Supplementary Note: Stepwise mutation of an antibody Fv against a bacterial DNA primase

F59 is the most distinctive residue of this site: an aromatic side chain in a loop of the target, between C58 and C61, that both antibody chains contact in the starting design. The target is DNA primase from Pseudomonadota, possibly one domain of it; primases make the short RNA primers that start DNA replication. Around F59 lie the polar strand residues S46, S48 and S50, the histidines H40, H57 and H64, and the positively charged K53. The binder is an antibody Fv, with chains VH and VL, numbered sequentially along each chain as shown. All structures here are modelled, and every effect on binding is a computed judgement drawn from a structure prediction model's view of the interface, not a measurement.

Target sequence: MIPSDFIDDLLAKTDIVDIIDERVPLKKSGANYMACCPFHKEKTPSFSVSPSKQFYHCFSCGAHGSAIGFLMEQQGMSFPDAVQYLADRAGMTVPHEKGRMEAPEIRAERKKNSKRWKKPCKPAPIFTATSSKSTRPHANTSTDAA

Starting design, VH and VL: VH: QVQLQQSDAELVKPGASVKISCKASGYTFTNYYMHWVKQKPEQGLEWIGYIDPAKGTAKYNEKFKGKATLTADKSSSTAYMQLNSLTSEDSAVYFCKMNMIGYWGQGTTLTVSS VL: DIVMTQSQKFMSTSLGNRVSVTCKASQNVDAFLAWFQQKPGQSPKTLIYSASYRASGVPDRFTGSGSGTDFTLTINNVQSEDLAEYFCQQLDGGTYTFGGGTKLEIK

Co-folded model of the target and the binder:
């Protein structure tokens, strides 16, 4: 339904730092911004946002994505709704290709393509006998290990 | 306390399959991606893939597609890695681990020998 | 795949010294880099994540720096328990590749 060229243009006009900072206070730390992850409870910042790469990755729970992915996972938006939200924000009109019986499948494929800018999940190894904080974005989660 | 307990060492013949388990305790299993890492002596570490235990969806290093299959059982809080069509190149220590800032299992040594 | 290069396979130092372990990525990985320590006979553990954040319980004599392609793990005031192999791992590419490791010996 939505052309991949439009998605690329939209993300190019979207600053993921602004999108995330409105919902999760970010603190600049070196090249990236850091916060405690919005997808699980934790006391130590592990949620990293790259302004240059325009994606996020939580080193603790593994949540990662683009600005579109963030809205979908954190806000529960569908892909079309997340695209529409960002387009409205950027003053862009969302084009649609000719209607097709496989529209949901095409949307899934385009989401997959936009995610190629996004990093895979990253593990958080053990450092102490006492704790490691982590939670997941989609569940009632604990950020503390016993 | 958080713990990842892996299954015992395996000695198997070429061509066989093996299923390594990783039992999680002390935290909410479905809240953290589970990763698998291969370590060969003198050759370092290789990332195999991860599984999201909540959704049951996995992502693989392309090198291990077809070789490894990652699964998770929510009811037992256990992650599994199956390795198929084993060769001597699969002999290694295999670790499960919670994402980046998590605990590692103790490792499972796999020896593939004729 | 992004190639992670640790050019020093072995390093030797004395107690109390400063040592720097380097890691170079074949392409820009921003700050999506972690450092691990593996002591003999043990599982690895994370020292540094997001290039410069110290994991819980890691002594402040361990510091991480760099971004993009050039990264450094610095160990100040080296202690006997720092005898280990140190690995970097990038978390930017589709495949999370590790560096080849640097074994630190203490004289």
């Amino acid at each position: 339904m939505i052309p991949s060229d439009f998605i690329d243009d939209l993300l190019a006009k979207t600053d993921i730092v602004d999108i995330i900072d409105e919902r999760v206070p970010l603190k600049k730390s070196g090249a990236n911004y850091m916060a405690c992850c919005p997808f699980h409870k934790e006391k130590t910042p592990s949620f990293s946002v790259s302004p240059s790469k325009q994606f996020y990755h939580c080193f603790s729970c593994g949540a990662h994505g683009s600005a579109i992915g963030f809205l979908m996972e954190q806000q529960g938006m569908s892909f079309p709704d997340a695209v529409q939200y960002l387009a409205d924000r950027a003053g862009m009109t969302v084009p649609h290709e000719k209607g097709r019986m496989e529209a949901p499948e095409i949307r899934a494929e385009r989401k997959k393509n936009s995610k190629r800018w996004k990093k895979p999940c990253k593990p958080a190894p053990i450092f102490t006998a006492t704790s490691s904080k982590s939670t997941r974005p989609h569940a009632n989660t604990s950020t503390d290990a016993a | 306390q958080v713990q990842l307990q892996q299954s015992d060492a395996e000695l198997v013949k070429p061509g066989a399959s093996v299923k390594i388990s990783c039992k999680a305790s002390g935290y909410t299993f479905t809240n953290y991606y589970m990763h698998w890492v291969k370590q060969k002596p003198e050759q370092g570490l290789e990332w195999i893939g991860y599984i999201d235990p909540a959704k049951g969806t996995a992502k693989y290093n392309e090198k291990f597609k077809g070789k490894a299959t990652l699964t998770a059982d929510k009811s037992s809080s256990t992650a599994y890695m199956q390795l198929n069509s084993l060769t001597s190149e699969d002999s290694a220590v295999y670790f499960c681990k919670m994402n980046m800032i998590g605990y590692w299992g103790q490792g499972t040594t796999l020896t593939v020998s004729s | 795949d992004i190639v992670m290069t640790q050019s020093q396979k072995f390093m030797s130092t004395s107690l109390g010294n400063r040592v720097s372990v380097t890691c170079k990525a074949s392409q820009n990985v921003d700050a999506f880099l972690a450092w691990f320590q593996q002591k003999p006979g043990q599982s690895p553990k994370t020292l540094i994540y997001s290039a410069s954040y110290r994991a819980s319980g890691v002594p402040d004599r361990f510091t991480g720096s760099g971004s993009g392609t050039d990264f450094t793990l610095t160990i100040n005031n080296v202690q006997s328990e720092d005898l280990a192999e140190y690995f970097c791992q990038q978390l930017d590419g589709g495949t999370y590749t590790f560096g080849g490791g640097t074994k630190l010996e203490i004289k």

In the starting design, VH N99, M100 and I101 (CDR-H3) line up along C58 to C61, VH K55 forms a salt bridge with E73, and VL F32 and Y49 cover F59 and its neighbours. Each variant below carries one mutation, made on the current lead.

Variant 1. The mutation is N31->D in VH, in CDR-H1. Computed binding stays about level, and the current lead is kept. N31 makes only marginal contact with target C61; D31 sits equally loosely by H40 and C61, in a slightly moved pose. With so little contact either way, the added negative charge probably has little to act on.

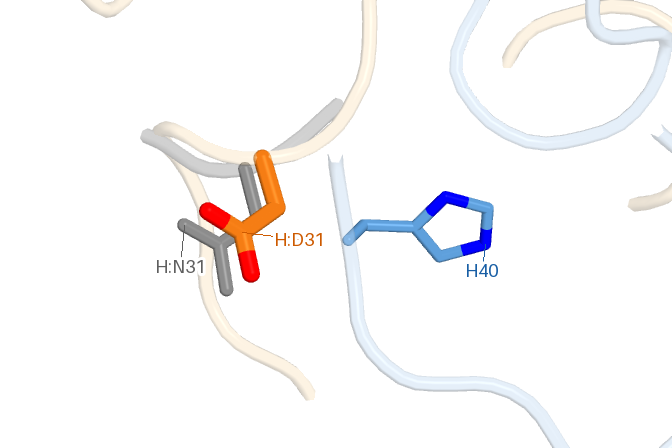
N31->D in VH, with the old binder laid onto the new pose; the old side chain is gray, the new one orange, and target H40 blue. Here and below, any dashes link polar atoms that lie close in one sampled model; only those that persist from model to model count as bonds in the text.

Variant 2. The mutation is Y96->F in VL, in CDR-L3. It is predicted to diminish binding severely, so it is not carried forward. Y96 packs against target H57; for F96 the model settles on no trustworthy placement, and no new contacts can be read. Only the hydroxyl is removed, so its polarity may matter here, although the contacts of Y96 show packing alone.

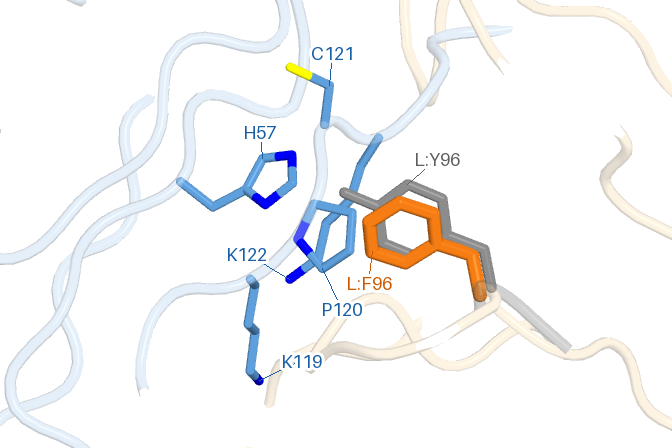
Y96->F in VL, laid onto the earlier design's pose, with target H57, K119, P120, C121 and K122.

Variant 3. The mutation is D52->Y in VH, in CDR-H2. Computed binding goes up plainly, and this variant becomes the current lead. D52 only grazes target R136, and Y52 has no steady partner on the target at all. The pose moves, however: VH Y33 now also packs on H64, and VH N99 gains a hydrogen bond to H57. The benefit may come through these neighbours, since Y52's own contacts do not explain it.

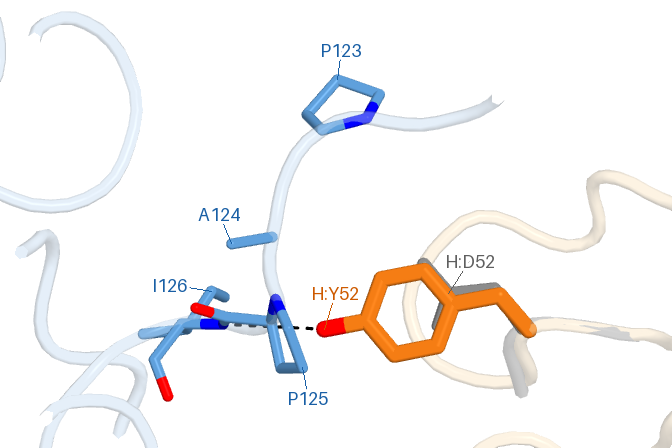
D52->Y in VH, with the old binder laid onto the new pose and target P123, A124, P125 and I126 drawn.

Variant 4. The mutation is A31->E in VL, in CDR-L1. This variant is predicted to bind far worse, and the current lead stands. VL A31 is a small side chain packed against target N32. With E31 the model finds no reliable pose, so the lost contacts cannot be itemised. The glutamate is larger and charged, which may suit this spot poorly in the present lead.

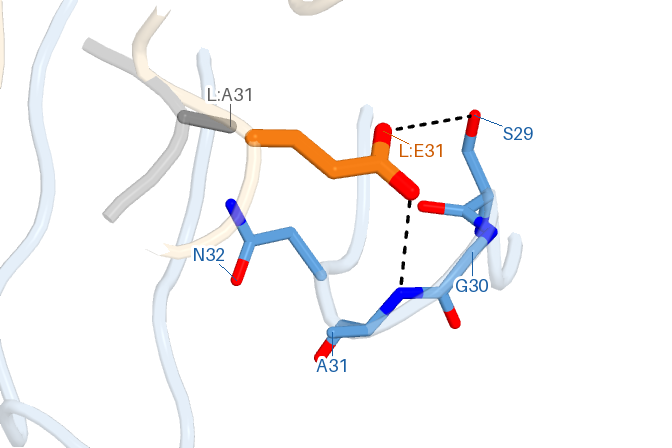
A31->E in VL, with target S29, G30, A31 and N32.

Variant 5. The mutation is Y33->F in VH, in CDR-H1. Computed binding drops sharply; the lead does not change. Y33 pairs backbone to backbone with target C61 and packs on G62 and H64, whereas F33 yields no dependable pose. Phenylalanine keeps the ring and loses the hydroxyl, which suggests that the ring alone is not enough.

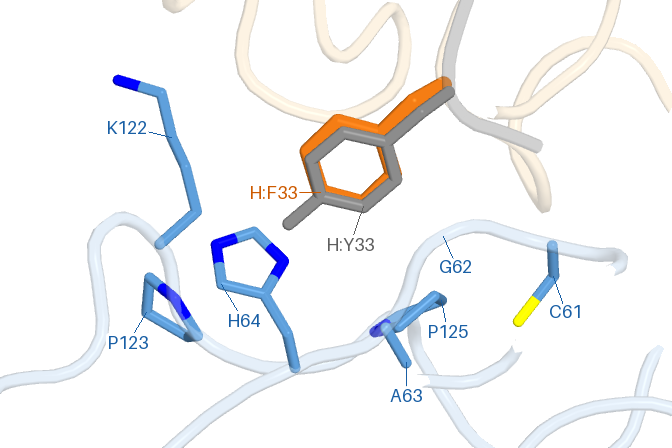
Y33->F in VH, laid onto the earlier design's pose, with target C61, G62, A63, H64, K122, P123 and P125.

Variant 6. The mutation is Y32->L in VH, also in CDR-H1. It is predicted to bind much worse and is set aside. Y32 packs on target H40, S60 and C61; L32 retains only C61, and the pose moves. Leucine is greasy but has neither an aromatic ring nor a hydroxyl, so it is probably a weaker partner for the histidine and serine.

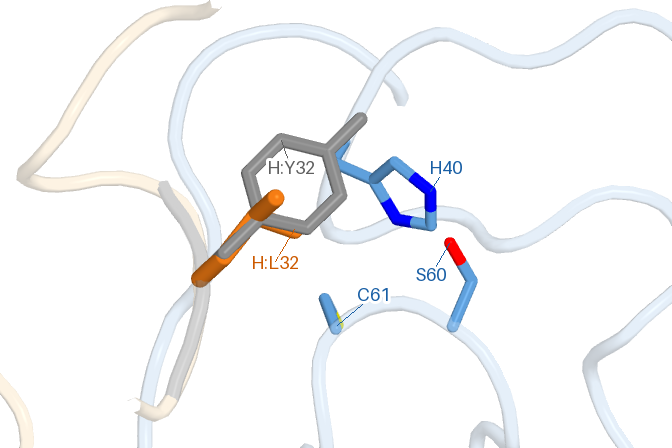
Y32->L in VH, with the old binder laid onto the new pose and target H40, S60 and C61 drawn.

Variant 7. The mutation is L91->A in VL, in CDR-L3. It is predicted to boost binding strongly, and it is carried forward as the current lead. L91 packs on target H57 and F59, while A91 keeps only H57. As the pose moves, VH Y33 adds packing on C61 and A63, and VL F32 reaches K53; in exchange, VH N99 loses C61, VL N28 loses its packing on K53, and VL A31 loses N32. The smaller side chain may give the surrounding residues room to settle better.

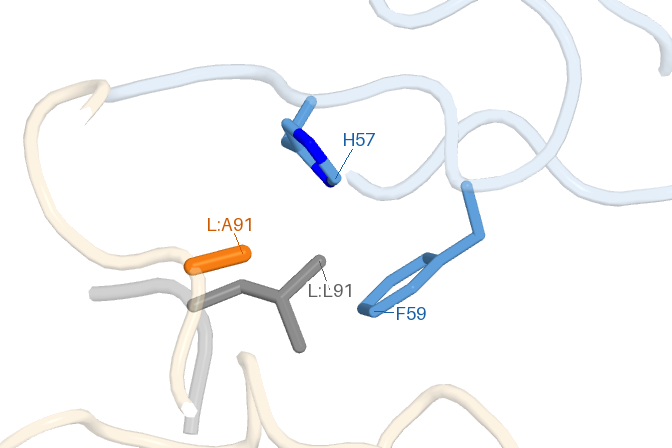
L91->A in VL, with target H57 and F59.

Variant 8. The mutation is S50->I in VL, in CDR-L2. Computed binding goes down, and the lead is retained. S50 packs on target F59; I50 touches more, namely M34, S46, S48 and F59. VH N99 also regains C61, but VL A91 lets go of H57 as the pose moves. Added contact is therefore not enough in itself, perhaps because a bulky, greasy side chain sits poorly beside the serines.

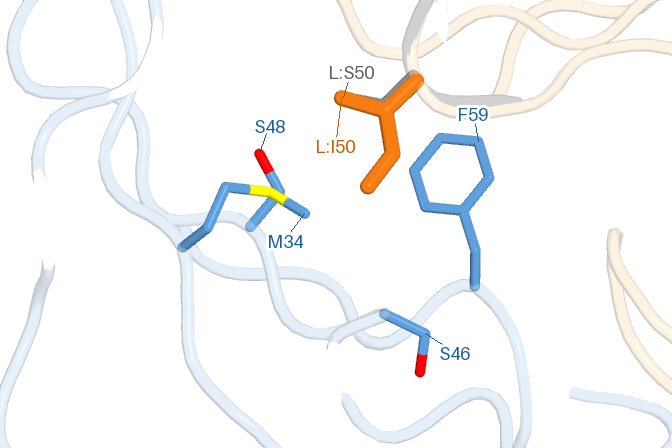
S50->I in VL, with the old binder laid onto the new pose and target M34, S46, S48 and F59 drawn.

Variant 9. The mutation is Y49->G in VL, a framework position. The variant is predicted to bind far worse and is dropped. The Y49 side chain hydrogen-bonds to the backbone of target P45 and packs on S46 and F59; G49 holds nothing steadily. The pose moves, and VH N99 loses its packing on F59, VH I101 loses S60, and VL F32 loses K53. Glycine has no side chain to replace either the polar or the aromatic contact, which likely accounts for much of the loss.

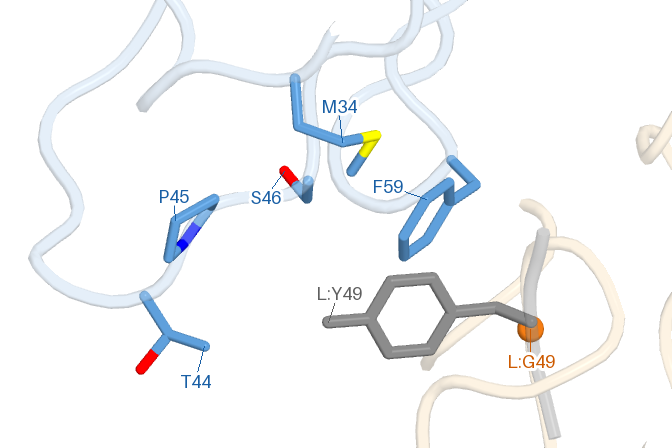
Y49->G in VL, with target M34, T44, P45, S46 and F59.

Variant 10. The mutation is Y33->T in VH. It is predicted to diminish binding severely, leaving the lead as it was. In the current lead Y33 pairs with the backbone of target C61 and packs on C61, G62, A63 and H64; T33 gives no pose the model trusts. Threonine has a hydroxyl but no ring, the reverse of the phenylalanine tried earlier, so this position seems to need both features together.

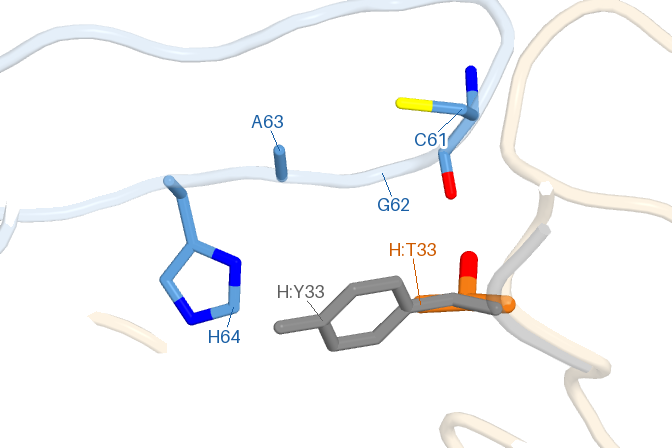
Y33->T in VH, laid onto the earlier design's pose, with target C61, G62, A63 and H64.

Variant 11. The mutation is L33->V in VL, in CDR-L1. Computed binding hardly changes, and the lead remains. Leucine and valine alike come only marginally near target F59. Both are nonpolar and similar in size, so a neutral result is unsurprising.

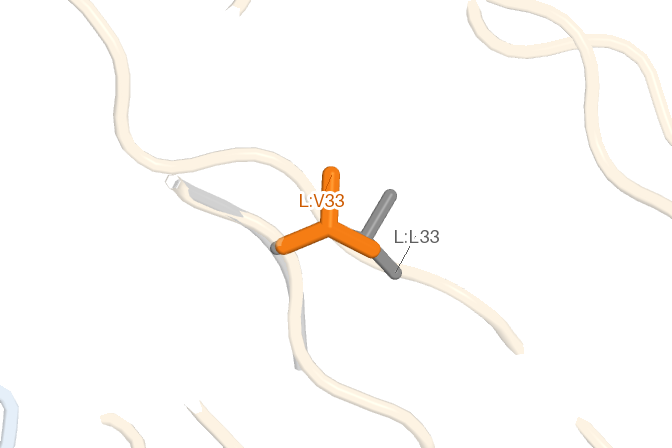
L33->V in VL, where no target residue is close enough to be drawn.

Variant 12. The mutation is Y50->S in VH, in CDR-H2. This variant is predicted to bind worse, and it is not adopted. Y50 both hydrogen-bonds to and packs on target H64; S50 makes no lasting contact. On the light chain, F32 loses S48 and Y49 loses S46. Serine is probably too short to replace the tyrosine at the histidine.

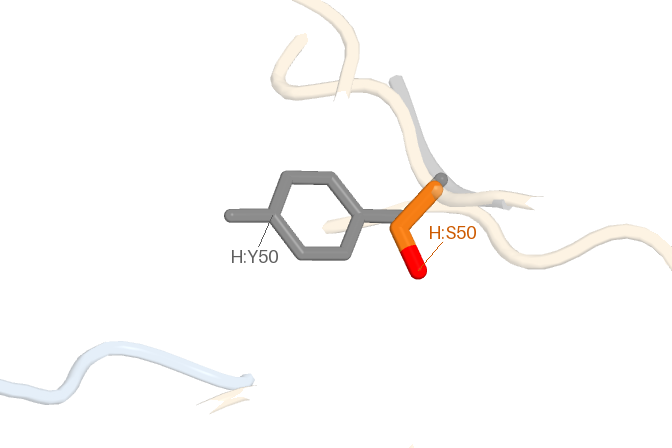
Y50->S in VH, with the old binder laid onto the new pose; no target residue is close enough to be drawn.

Variant 13. The mutation is I101->T in VH, in CDR-H3. Predicted binding is about the same, so the lead holds. I101 pairs backbone to backbone with target F59 and packs on F59 and S60. T101 keeps the pairing, adds a side-chain hydrogen bond to the F59 backbone and loses S60, while VH N99 gains packing on C61. The polar gain may roughly offset the lost packing.

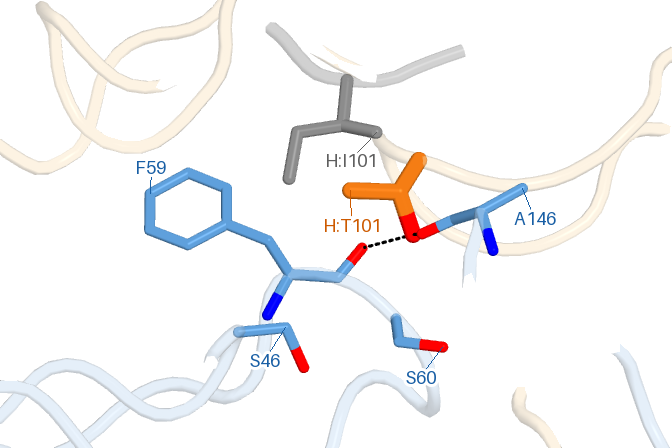
I101->T in VH, with target S46, F59, S60 and A146.

Variant 14. The mutation is I101->W in VH. Computed binding falls steeply, and the lead is kept. The isoleucine's backbone pairing with target F59 and its packing on F59 and S60 give way to a faint touch on F59. The pose moves, and VH Y33 loses A63, VH Y50 its hydrogen bond to H64, and VH N99 its hydrogen bond to H57. Tryptophan's bulky ring system is probably too large here.

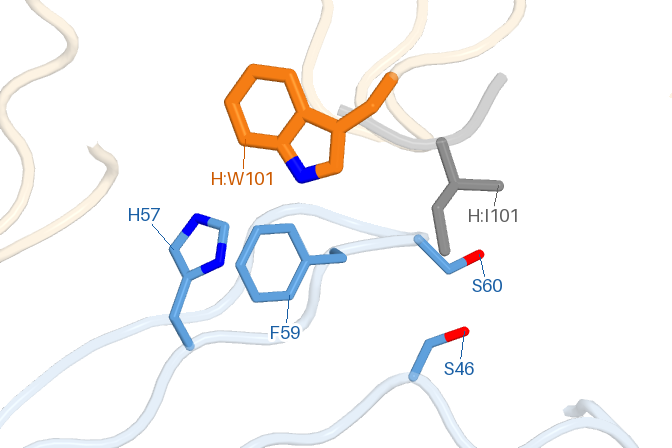
I101->W in VH, with target S46, H57, F59 and S60.

Variant 15. The mutation is A31->E in VL, now on a lead that carries A91. Computed binding is essentially level, and the lead is unchanged. VL A31 only brushes target N32 and F59 in this lead; E31 forms a hydrogen bond to the backbone of target A31, in a moved pose. The heavy cost seen on the earlier lead is absent, so the effect appears to depend on the surrounding design, though the contacts do not show how.

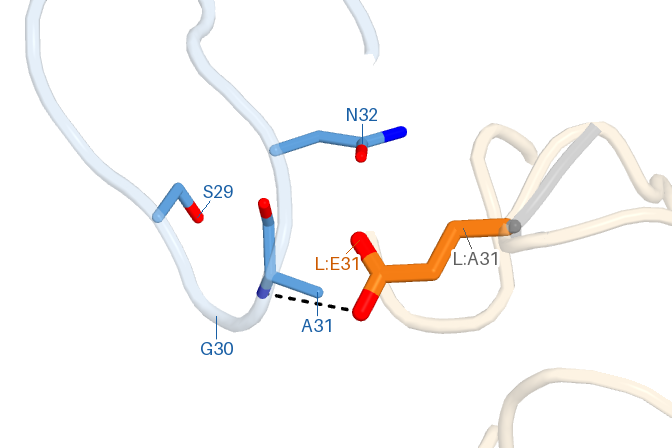
A31->E in VL, with target S29, G30, A31 and N32.

Variant 16. The mutation is I101->K in VH. It is predicted to bind about as well as the lead, which is therefore retained. K101 keeps the backbone pairing with target F59 and the packing on F59 and S60, and adds a salt bridge with E42 and hydrogen bonds to T44 and S46. Yet the pose moves, VH N99 loses its hydrogen bond to the F59 backbone, and VL Y49 loses S46. These losses may cancel the gain in charge pairing.

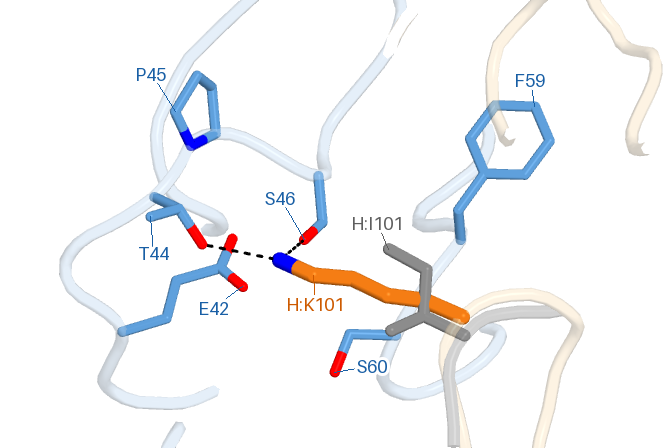
I101->K in VH, with the old binder laid onto the new pose and target E42, T44, P45, S46, F59 and S60 drawn.

The overall best design is the one carrying D52->Y in VH and L91->A in VL. It is predicted to bind far better than the starting design, with moderate confidence in its modelled interface.

Best design, VH and VL: VH: QVQLQQSDAELVKPGASVKISCKASGYTFTNYYMHWVKQKPEQGLEWIGYIYPAKGTAKYNEKFKGKATLTADKSSSTAYMQLNSLTSEDSAVYFCKMNMIGYWGQGTTLTVSS VL: DIVMTQSQKFMSTSLGNRVSVTCKASQNVDAFLAWFQQKPGQSPKTLIYSASYRASGVPDRFTGSGSGTDFTLTINNVQSEDLAEYFCQQADGGTYTFGGGTKLEIK

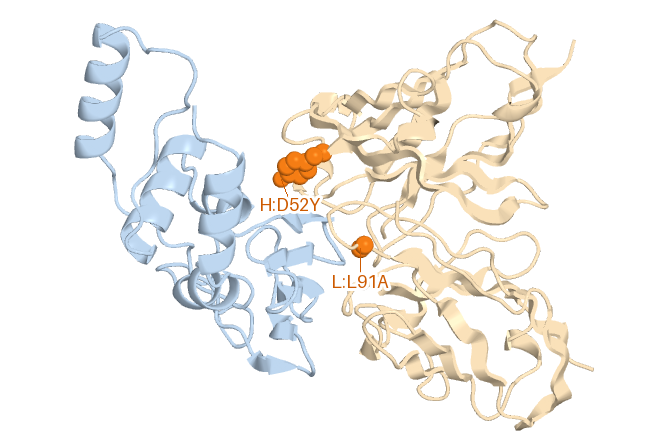
The whole final complex, with the target pale blue, the binder pale orange, and the side chains that differ from the start shown as orange spheres.

Taken together, the predictions favor a binder that surrounds F59 with well-placed aromatic side chains and leaves room near it. In VH, tyrosine is favored at 32, 33 and 50, facing the stretch from S60 to H64 and, at 32, H40 as well; position 33 tolerates neither loss of the hydroxyl nor loss of the ring. In VL, tyrosine is favored at 49, against P45, S46 and F59, and at 96, against H57. Small side chains are preferred at VL 50 and 91, where serine outranks isoleucine and alanine outranks leucine. At VH 101, isoleucine, threonine and lysine are predicted to be equivalent provided the backbone pairing with F59 survives, and tryptophan is best avoided. Tyrosine is favored over aspartate at VH 52 for reasons the contacts leave open, and glutamate at VL 31 is a risk that depends on the rest of the design. VH K55 with E73, VL D92 with K53, VL F32 and VH N99 also hold substantial modelled contacts, but none of them was varied, so their importance remains an expectation.